Student: The site includes the lysine that normally carries biotin. The target is the biotin carboxyl carrier protein of acetyl-CoA carboxylase from Actinomycetota, and the binder is an antibody Fv.

Target: MSTMNAQLPGVFYRRPSPEQDPFIEEGGTVEPGQLVALIEVMKTFNEVKADRSGTISKFLLNEGDEVEAGQGIVEVDEA

Starting design: VH: QVQLQESGPGLVAPSQSLSITCTVSGFSFTSYYDNWVRQPPGKGLEWLGMIDYDGDTYYNSALKSRLSISKDNSKSQVFLKMNSLHTDDTARYYCARSDLLRIDYWGQGTTVTVSS VL: DIVLTQSPASLSASVGETVTITCRASGNIGSFLAWYQQKQGKSPQLLVYYASKLADGVPSRFSGSGSGTQYSLKINSLQPDDFGSYYCQHSLSALYTFGGGTKLEIK

Predicted structure:
């Protein structure tokens, strides 16, 4: 199991809106390049894409949380 | 069912102000962004601005000095105000809902003609 | 501000043909690109978002592709109902912009 870290500081989003499903659920599988989250930096959105294959075990942040560069954002159970 | 409906003045004189109301229904008003987009006759779409869940506003940089967007959560209404109208402001004005990725629902639009 | 340039500005094609419309961004917008169809006298309708995701209810003969600064909307097997105008739009930031549009006319 490993942790994906934020590359940028900003505001964290797991989903397109509060009423919609997350880009990927906890328990969902990911492949490199797959969208996991967005980070808003000074009103510009930055894609957070999986850099490894595995299963999302836990998100460490919620919608609207501030994140710092290098901070852990999701735990991945690598296969 | 998601609906957005614009209501505006139809005809306005140059140098006056435009006010348009968008009434929304069928979705949680505080969970989406609300946008204003206009289209002059025979021309393309021009984004004017948006208001987010928290009431923060964002405007087309070329028009920012003349625009004001606000909302009333209790009435499910979004308001567009544009000052110092020119005949070039003649257009169909749309309100539209968006999330972080897309504009997914549009009102029918209301035509505003700026003429003496 | 990001400028979106669509080409061609207008296009004539026959029913049954396949057409491609392009959108170029003045800077990298990742996958934050959507496509809209506007039929004469109607409001725009979403076709594609996040560069390649098909909106609900949109026929599979529509497809979007691209990333970075170049994007395409492809329409396979044109139907009479497909004529109208097509617009790209970016959502990289809260300051959206639209492309200039492509008018698709049926021969």
């Amino acid at each position: 199991m490993s942790t994906m870290n934020a590359q940028l500081p900003g505001v964290f989003y797991r989903r397109p809106s509060p009423e919609q499903d997350p880009f990927i659920e906890e328990g969902g599988t990911v492949e490199p390049g797959q969208l996991v989250a967005l980070i808003e930096v000074m009103k510009t959105f930055n894609e957070v894409k999986a850099d490894r294959s595995g299963t999302i075990s836990k998100f460490l942040l919620n919608e609207g949380d501030e994140v710092e560069a290098g901070q852990g954002i999701v735990e991945v159970d690598e296969a | 069912q998601v609906q957005l409906q614009e209501s505006g003045p139809g005809l306005v004189a140059p140098s006056q102000s435009l006010s348009i109301t968008c009434t929304v229904s069928g979705f949680s008003f505080t969970s989406y962004y609300d946008n204003w987009v206009r289209q002059p006759p025979g021309k393309g779409l021009e984004w004017l601005g948006m208001i987010d869940y928290d009431g923060d506003t964002y405007y087309n940089s070329a028009l920012k000095s003349r625009l004001s967007i606000s909302k009333d959560n209790s009435k499910s209404q979004v308001f567009l105000k544009m000052n110092s109208l020119h005949t070039d402001d003649t257009a169909r004005y749309y309100c539209a809902r968006s999330d972080l990725l897309r504009i997914d629902y549009w009102g029918q639009g209301t035509t505003v003609t700026v003429s003496s | 501000d990001i400028v979106l340039t669509q080409s061609p500005a207008s296009l004539s094609a026959s029913v049954g043909e396949t057409v491609t419309i392009t959108c170029r961004a003045s800077g990298n917008i990742g996958s934050f690109l959507a496509w809209y169809q506007q039929k004469q006298g109607k409001s725009p309708q979403l076709l594609v978002y996040y560069a390649s995701k098909l909106a609900d209810g949109v026929p599979s003969r529509f497809s979007g592709s691209g990333s970075g600064t170049q994007y395409s909307l492809k329409i396979n097997s044109l139907q009479p109902d497909d004529f109208g105008s097509y617009y790209c739009q970016h959502s990289l930031s809260a300051l959206y912009t639209f492309g200039g549009g492509t008018k698709l006319e049926i021969k």

How do they meet?

Tutor: All structures and shifts in binding here come from computation, not measurement. HC and LC mark the antibody's heavy and light chains, each numbered sequentially; unmarked residues are the target's. HC Leu100 nestles against Tyr13, Pro16, Leu38 and Phe45. CDR-H1 meets the loop from Ser17 to Glu19, LC Phe32 and LC Tyr50 lie against Glu47, and CDR-L3 makes backbone hydrogen bonds with Lys43 and Phe45.

Student: What does HC Tyr53Arg do in CDR-H2?

Tutor: It is predicted to boost binding, and this design becomes the current lead. The tyrosine rests on Pro18, whereas arginine only grazes Tyr13, Pro16, Ser17 and Pro18. Elsewhere, HC Tyr32 gains hydrogen bonds to Ser17 and Glu19, and HC Leu101 reaches Phe23. The benefit may come from letting these other residues settle against the target.

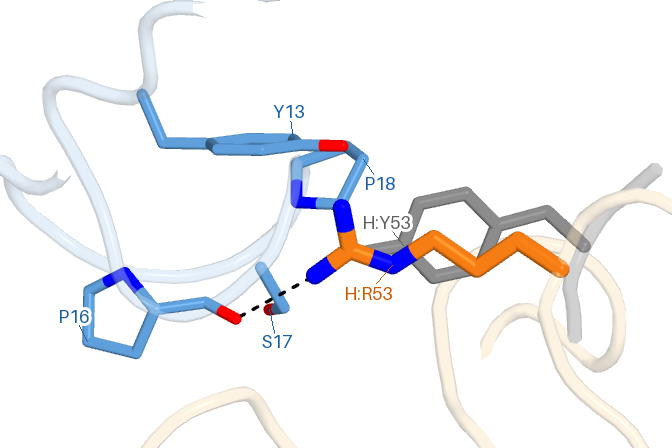
HC Tyr53Arg is shown with the old side chain gray, the new one orange, and target Tyr13, Pro16, Ser17 and Pro18 blue. These views use one predicted model apiece and draw its polar contacts as dashes; the description keeps to bonds found in a majority of the models.

Student: What about HC Phe27Trp with HC Tyr33Val, both in CDR-H1?

Tutor: Predicted affinity is lower than the current lead's. Either ring at HC position 27 only skims Glu19, while valine gives up the tyrosine's faint contact with Phe45. HC Ser28 stops leaning on Glu19. New salt bridges from HC Asp54 and HC Asp56 to Lys43 apparently cannot compensate, and neither mutation can be blamed alone.

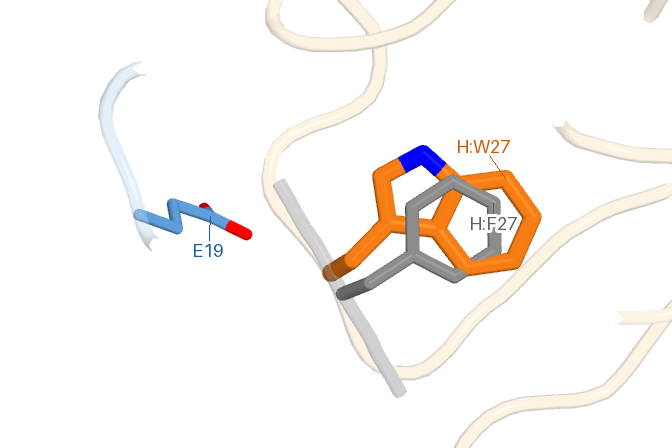
HC Phe27Trp is shown beside target Glu19.

Student: And HC Tyr33Leu with HC Leu100Met in CDR-H3?

Tutor: That design is a poorer predicted binder. Methionine keeps the leucine's hydrophobic partners and backbone hydrogen bond to Pro16, and HC Asp56 gains a salt bridge to Lys43. HC position 33 again loses its light touch on Phe45. The missing ring or methionine's flexibility could be costly, but the contacts do not settle it.

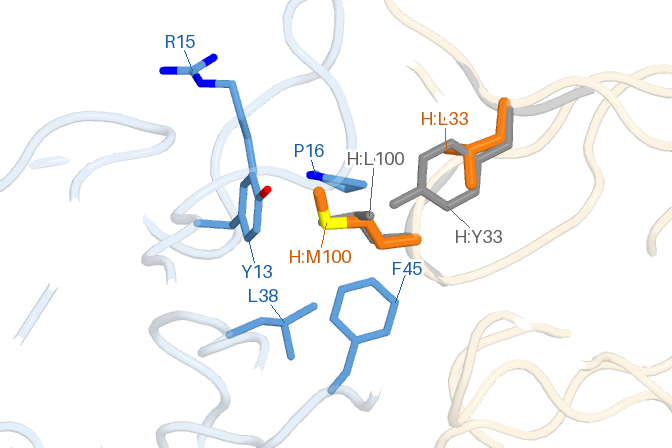
HC Leu100Met and HC Tyr33Leu appear with target Tyr13, Arg15, Pro16, Leu38 and Phe45.

Student: How does LC Leu92Met fare in CDR-L3?

Tutor: Predicted affinity is essentially unchanged, so the current lead stays. Both this residue and LC Ser93 lose their packing against Thr44, but the backbone hydrogen bond with Phe45 survives. That bond uses no side-chain atoms, which may explain the tolerance.

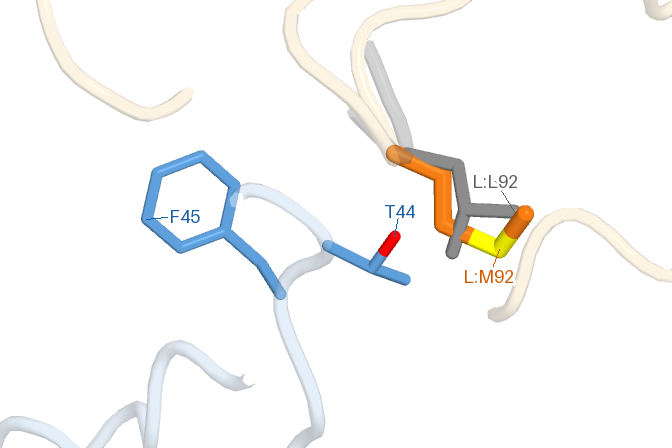
LC Leu92Met is shown with target Thr44 and Phe45.

Student: Suppose HC Leu101Ser is combined with LC Leu92Ile?

Tutor: The pair is predicted to diminish binding greatly. In the current lead, these leucines contact Phe23 and Thr44, respectively. The variant cannot be placed reliably on the target, so its contacts are unknown. Serine removes hydrophobic surface, and isoleucine's branching near the backbone might disturb the pairing with Phe45, but both ideas are conjecture.

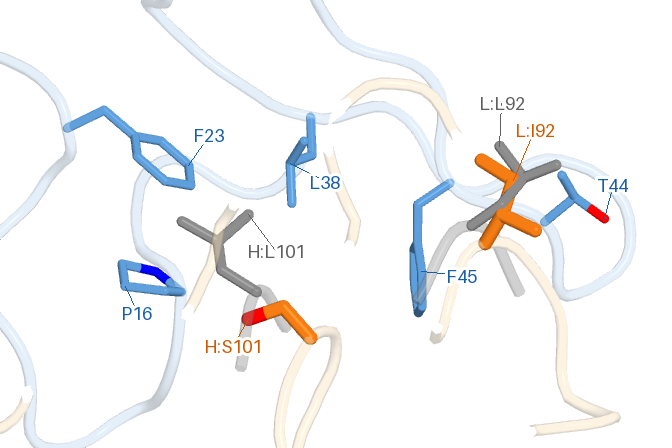
LC Leu92Ile and HC Leu101Ser appear with target Pro16, Phe23, Leu38, Thr44 and Phe45.

Student: What happens with LC Ser93Gln in CDR-L3?

Tutor: The design is predicted to bind more weakly. Glutamine keeps serine's contact with Thr44 and adds a hydrogen bond to it, while HC Asp56 pairs with Lys43. These gains do not explain the result. In general, a new hydrogen bond need not pay for the water it displaces.

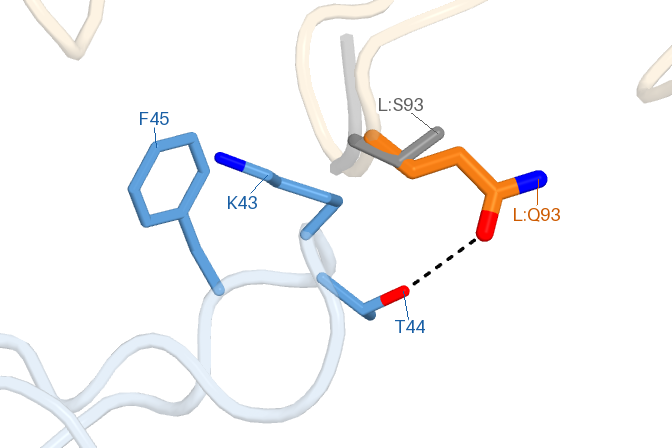
LC Ser93Gln is shown near target Lys43, Thr44 and Phe45.

Student: And LC Phe32Met in CDR-L1?

Tutor: Predicted affinity is higher, making this the current lead, with HC Arg53 retained. Phenylalanine contacts Leu38, Phe45 and Glu47; methionine keeps Leu38 and Glu47. LC Ser93 eases off Thr44, but the backbone of LC Ser31 gains a hydrogen bond to Glu47. A slimmer, flexible side chain plausibly lets the loop approach that glutamate while still reaching Leu38.

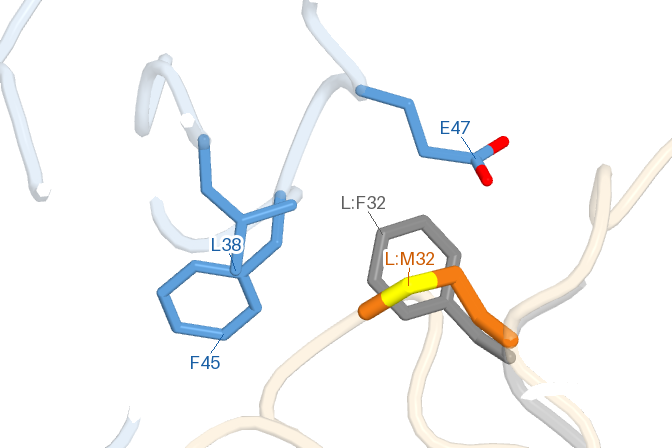
LC Phe32Met appears with target Leu38, Phe45 and Glu47.

Student: What does LC Met32Ile do at that same spot?

Tutor: It gives a poorer predicted binder. Isoleucine holds on to Glu47 but loses Leu38, suggesting that reach matters as well as hydrophobicity. Elsewhere, LC Ser93 returns to Thr44, and HC Asp99 no longer rests against Gln20.

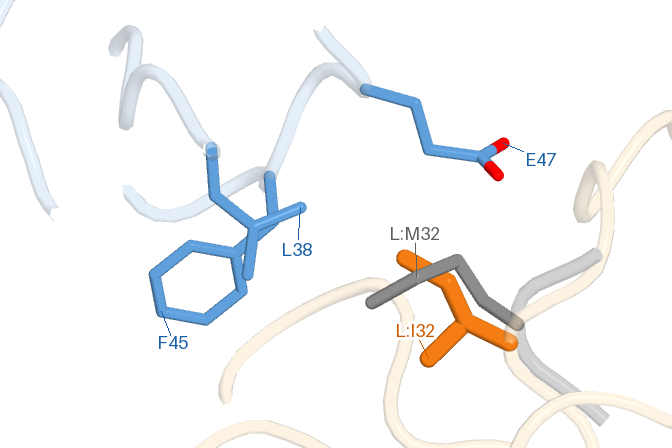
LC Met32Ile is shown with target Leu38, Phe45 and Glu47.

Student: How about HC Ser28Gly in CDR-H1 with LC Tyr50Phe in CDR-L2?

Tutor: Predicted affinity is much lower. Phenylalanine still lies against Leu35 and Glu47, but lacks the hydroxyl that bonds to Glu47. Glycine loses serine's packing and backbone hydrogen bond with Glu19. HC Tyr32 also lets go of Glu19, and HC Asp99 loses its hydrogen bond to Gln20. Polar contacts suffer on both chains, so either mutation could be responsible.

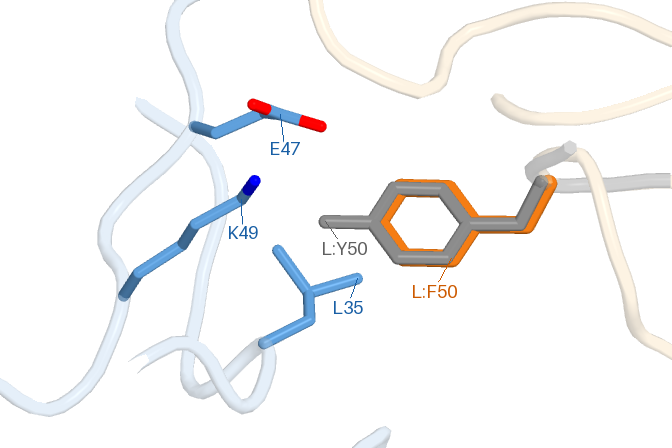
LC Tyr50Phe appears beside target Leu35, Glu47 and Lys49.

Student: And LC Tyr50Asn by itself?

Tutor: This design is predicted to bind far more weakly. Asparagine hardly reaches Leu35 or Glu47, and the hydrogen bond to Glu47 disappears, as does HC Asp99's packing against Gln20. HC Leu101 picks up Pro16 and LC Ser31 bonds to Lys49, without rescuing it. Tyrosine probably suits this spot because its ring covers Leu35 while delivering a donor to the carboxylate.

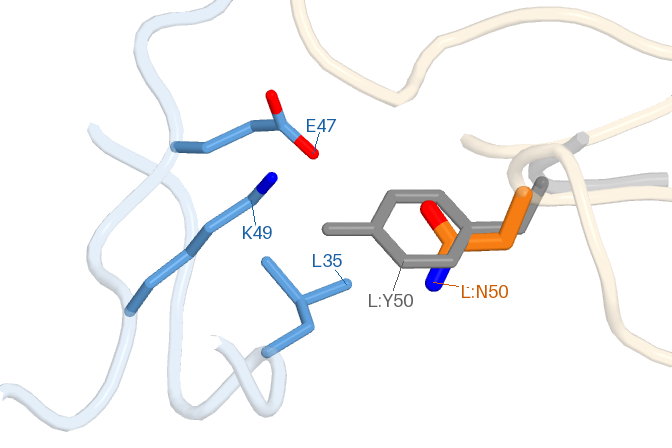
LC Tyr50Asn is shown with target Leu35, Glu47 and Lys49.

Student: What comes of HC Phe27Asn with HC Arg53Asn?

Tutor: Together they are predicted to diminish binding. In the current lead, HC Arg53 donates a hydrogen bond to the backbone of Pro16; the shorter asparagine finds no lasting partner. HC Asn27 bonds to Glu19 and HC Arg102 to Gln20, but HC Ser28 loses Glu19 and HC Tyr32 loses its bond to Ser17. The exchange seems to loosen the hold on this target loop.

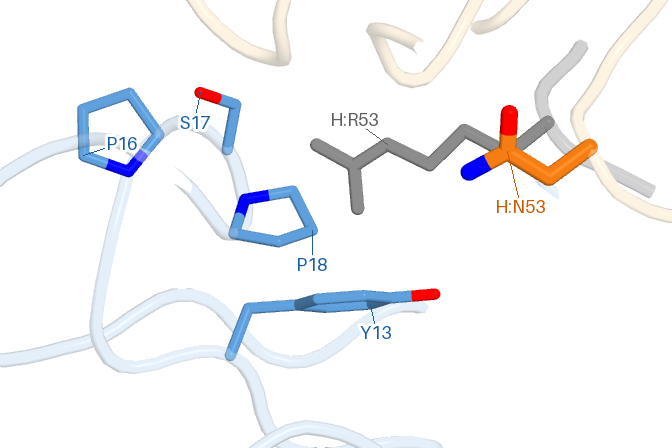
HC Arg53Asn appears with target Tyr13, Pro16, Ser17 and Pro18.

Student: What about HC Phe27Leu with LC Ser93Ala?

Tutor: That is a much poorer predicted binder. The direct changes are small: leucine loses a glancing contact with Glu19, and alanine one with Phe45. However, HC Tyr32 loses its hydrogen bonds to Ser17 and Glu19 and its packing against Glu19, although HC Arg102 bonds to Gln20. HC Phe27 may brace CDR-H1 from within, but no design changes it alone.

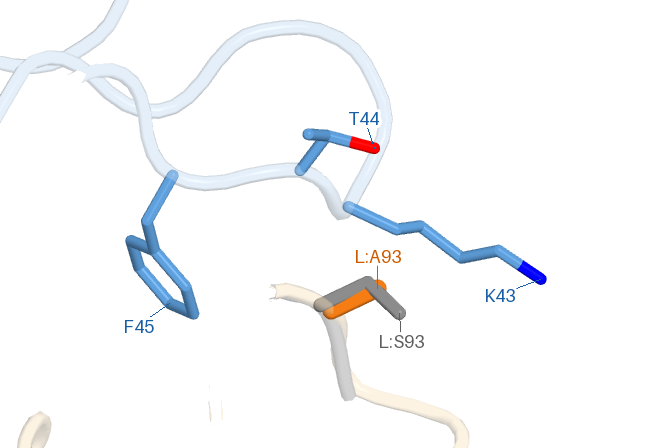
LC Ser93Ala is shown near target Lys43, Thr44 and Phe45.

Student: And HC Asp52Gln in CDR-H2 with LC Gly30Tyr in CDR-L1?

Tutor: Predicted affinity is far lower. Beforehand, the aspartate has no consistent target contact and the glycine only brushes Glu47. Afterward, the modelled complex is too uncertain to read. Replacing glycine with a bulky ring might crowd or reshape its loop, though the glutamine could also contribute.

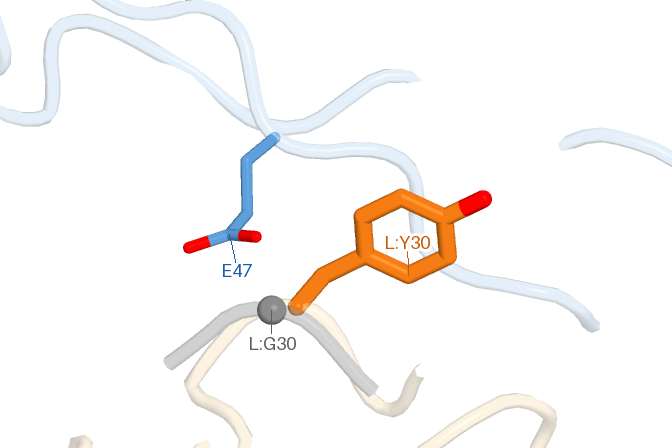
LC Gly30Tyr is overlaid on the earlier design's pose beside target Glu47.

Student: How do LC Ser31Gln in CDR-L1 and LC Ser93Thr fare together?

Tutor: The design is predicted to bind more tightly and becomes the current lead. Glutamine keeps the backbone hydrogen bond to Glu47 and extends far enough to bond with Lys49. Threonine, with its extra methyl group, sits against Thr44, which serine only grazes in the previous lead. Either gain, or both, may account for the result.

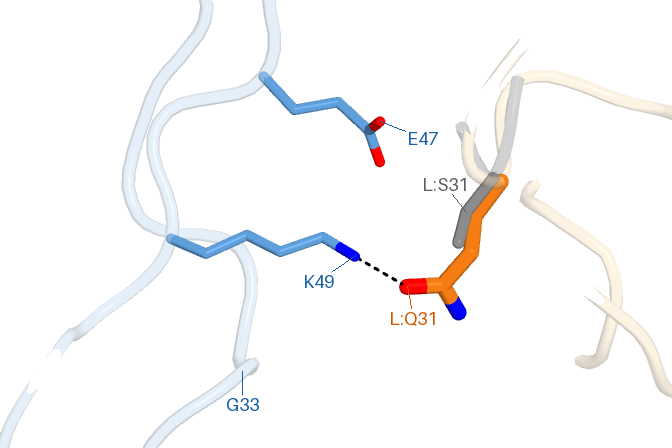
LC Ser31Gln appears with target Gly33, Glu47 and Lys49.

Student: What does LC Met32Val with LC Thr93Lys do?

Tutor: It is predicted to diminish binding sharply. Valine, like isoleucine, keeps Glu47 but falls short of Leu38. Lysine maintains the Thr44 contact, LC Leu92 shifts its packing from Thr44 to Phe45, and HC Asp56 forms a salt bridge with Lys43. Losing Leu38 fits the earlier pattern, though the lysine may share the blame.

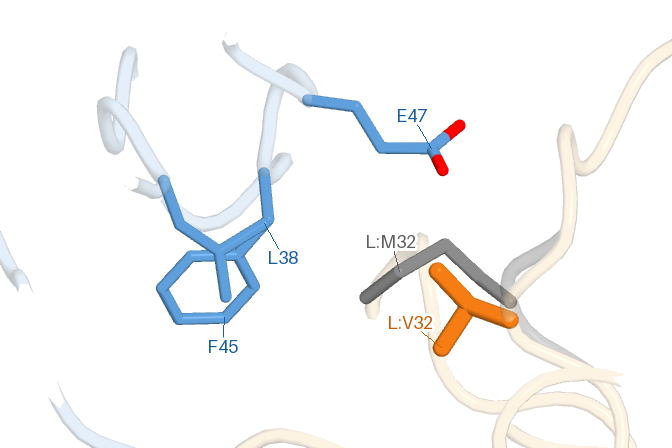
LC Met32Val is shown with target Leu38, Phe45 and Glu47.

Student: Which design comes out best overall?

Tutor: The one carrying HC Tyr53Arg, LC Ser31Gln, LC Phe32Met and LC Ser93Thr. Its predicted affinity is much higher than the starting design's, and its interface is modelled with confidence.

Final design: VH: QVQLQESGPGLVAPSQSLSITCTVSGFSFTSYYDNWVRQPPGKGLEWLGMIDRDGDTYYNSALKSRLSISKDNSKSQVFLKMNSLHTDDTARYYCARSDLLRIDYWGQGTTVTVSS VL: DIVLTQSPASLSASVGETVTITCRASGNIGQMLAWYQQKQGKSPQLLVYYASKLADGVPSRFSGSGSGTQYSLKINSLQPDDFGSYYCQHSLTALYTFGGGTKLEIK

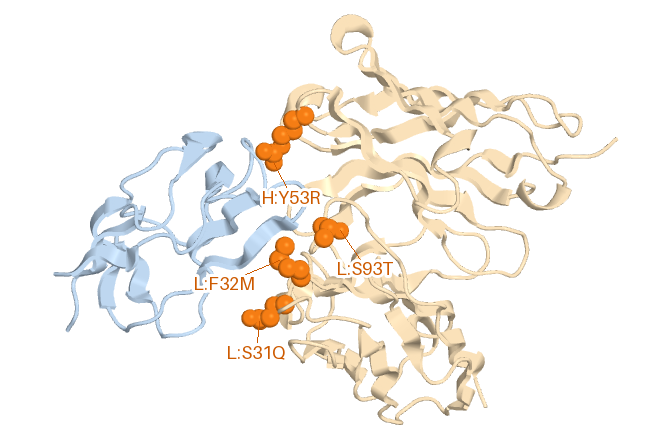
The whole final complex shows the target in pale blue and the binder in pale orange, with side chains that differ from the start as orange spheres.

Student: So what does this target want from a binder?

Tutor: The predictions favor a hydrophobic center, with HC Leu100 against Tyr13, Pro16, Leu38 and Phe45, and HC Leu101 on Phe23. Around it, HC Ser28, HC Tyr32 and HC Asp99 hydrogen-bond to the loop from Ser17 to Gln20, and arginine is preferred to tyrosine at HC position 53. On the light chain, they favor LC Tyr50's ring and hydroxyl at Leu35 and Glu47, and a long, flexible LC Met32 that reaches Leu38. Polar LC Gln31 and compact LC Thr93 help as a pair, while LC Leu92 and LC Ala94 supply backbone bonds to Phe45 and Lys43.

They disfavor short branched residues at LC position 32, asparagine at LC position 50 and glutamine at LC position 93. Replacing HC Phe27, HC Tyr33, HC Asp52 or LC Gly30 looks risky despite their scant target contact, though that evidence comes only from paired mutations. Salt bridges to Lys43 are a poor guide, since every design that gains one has lower predicted affinity.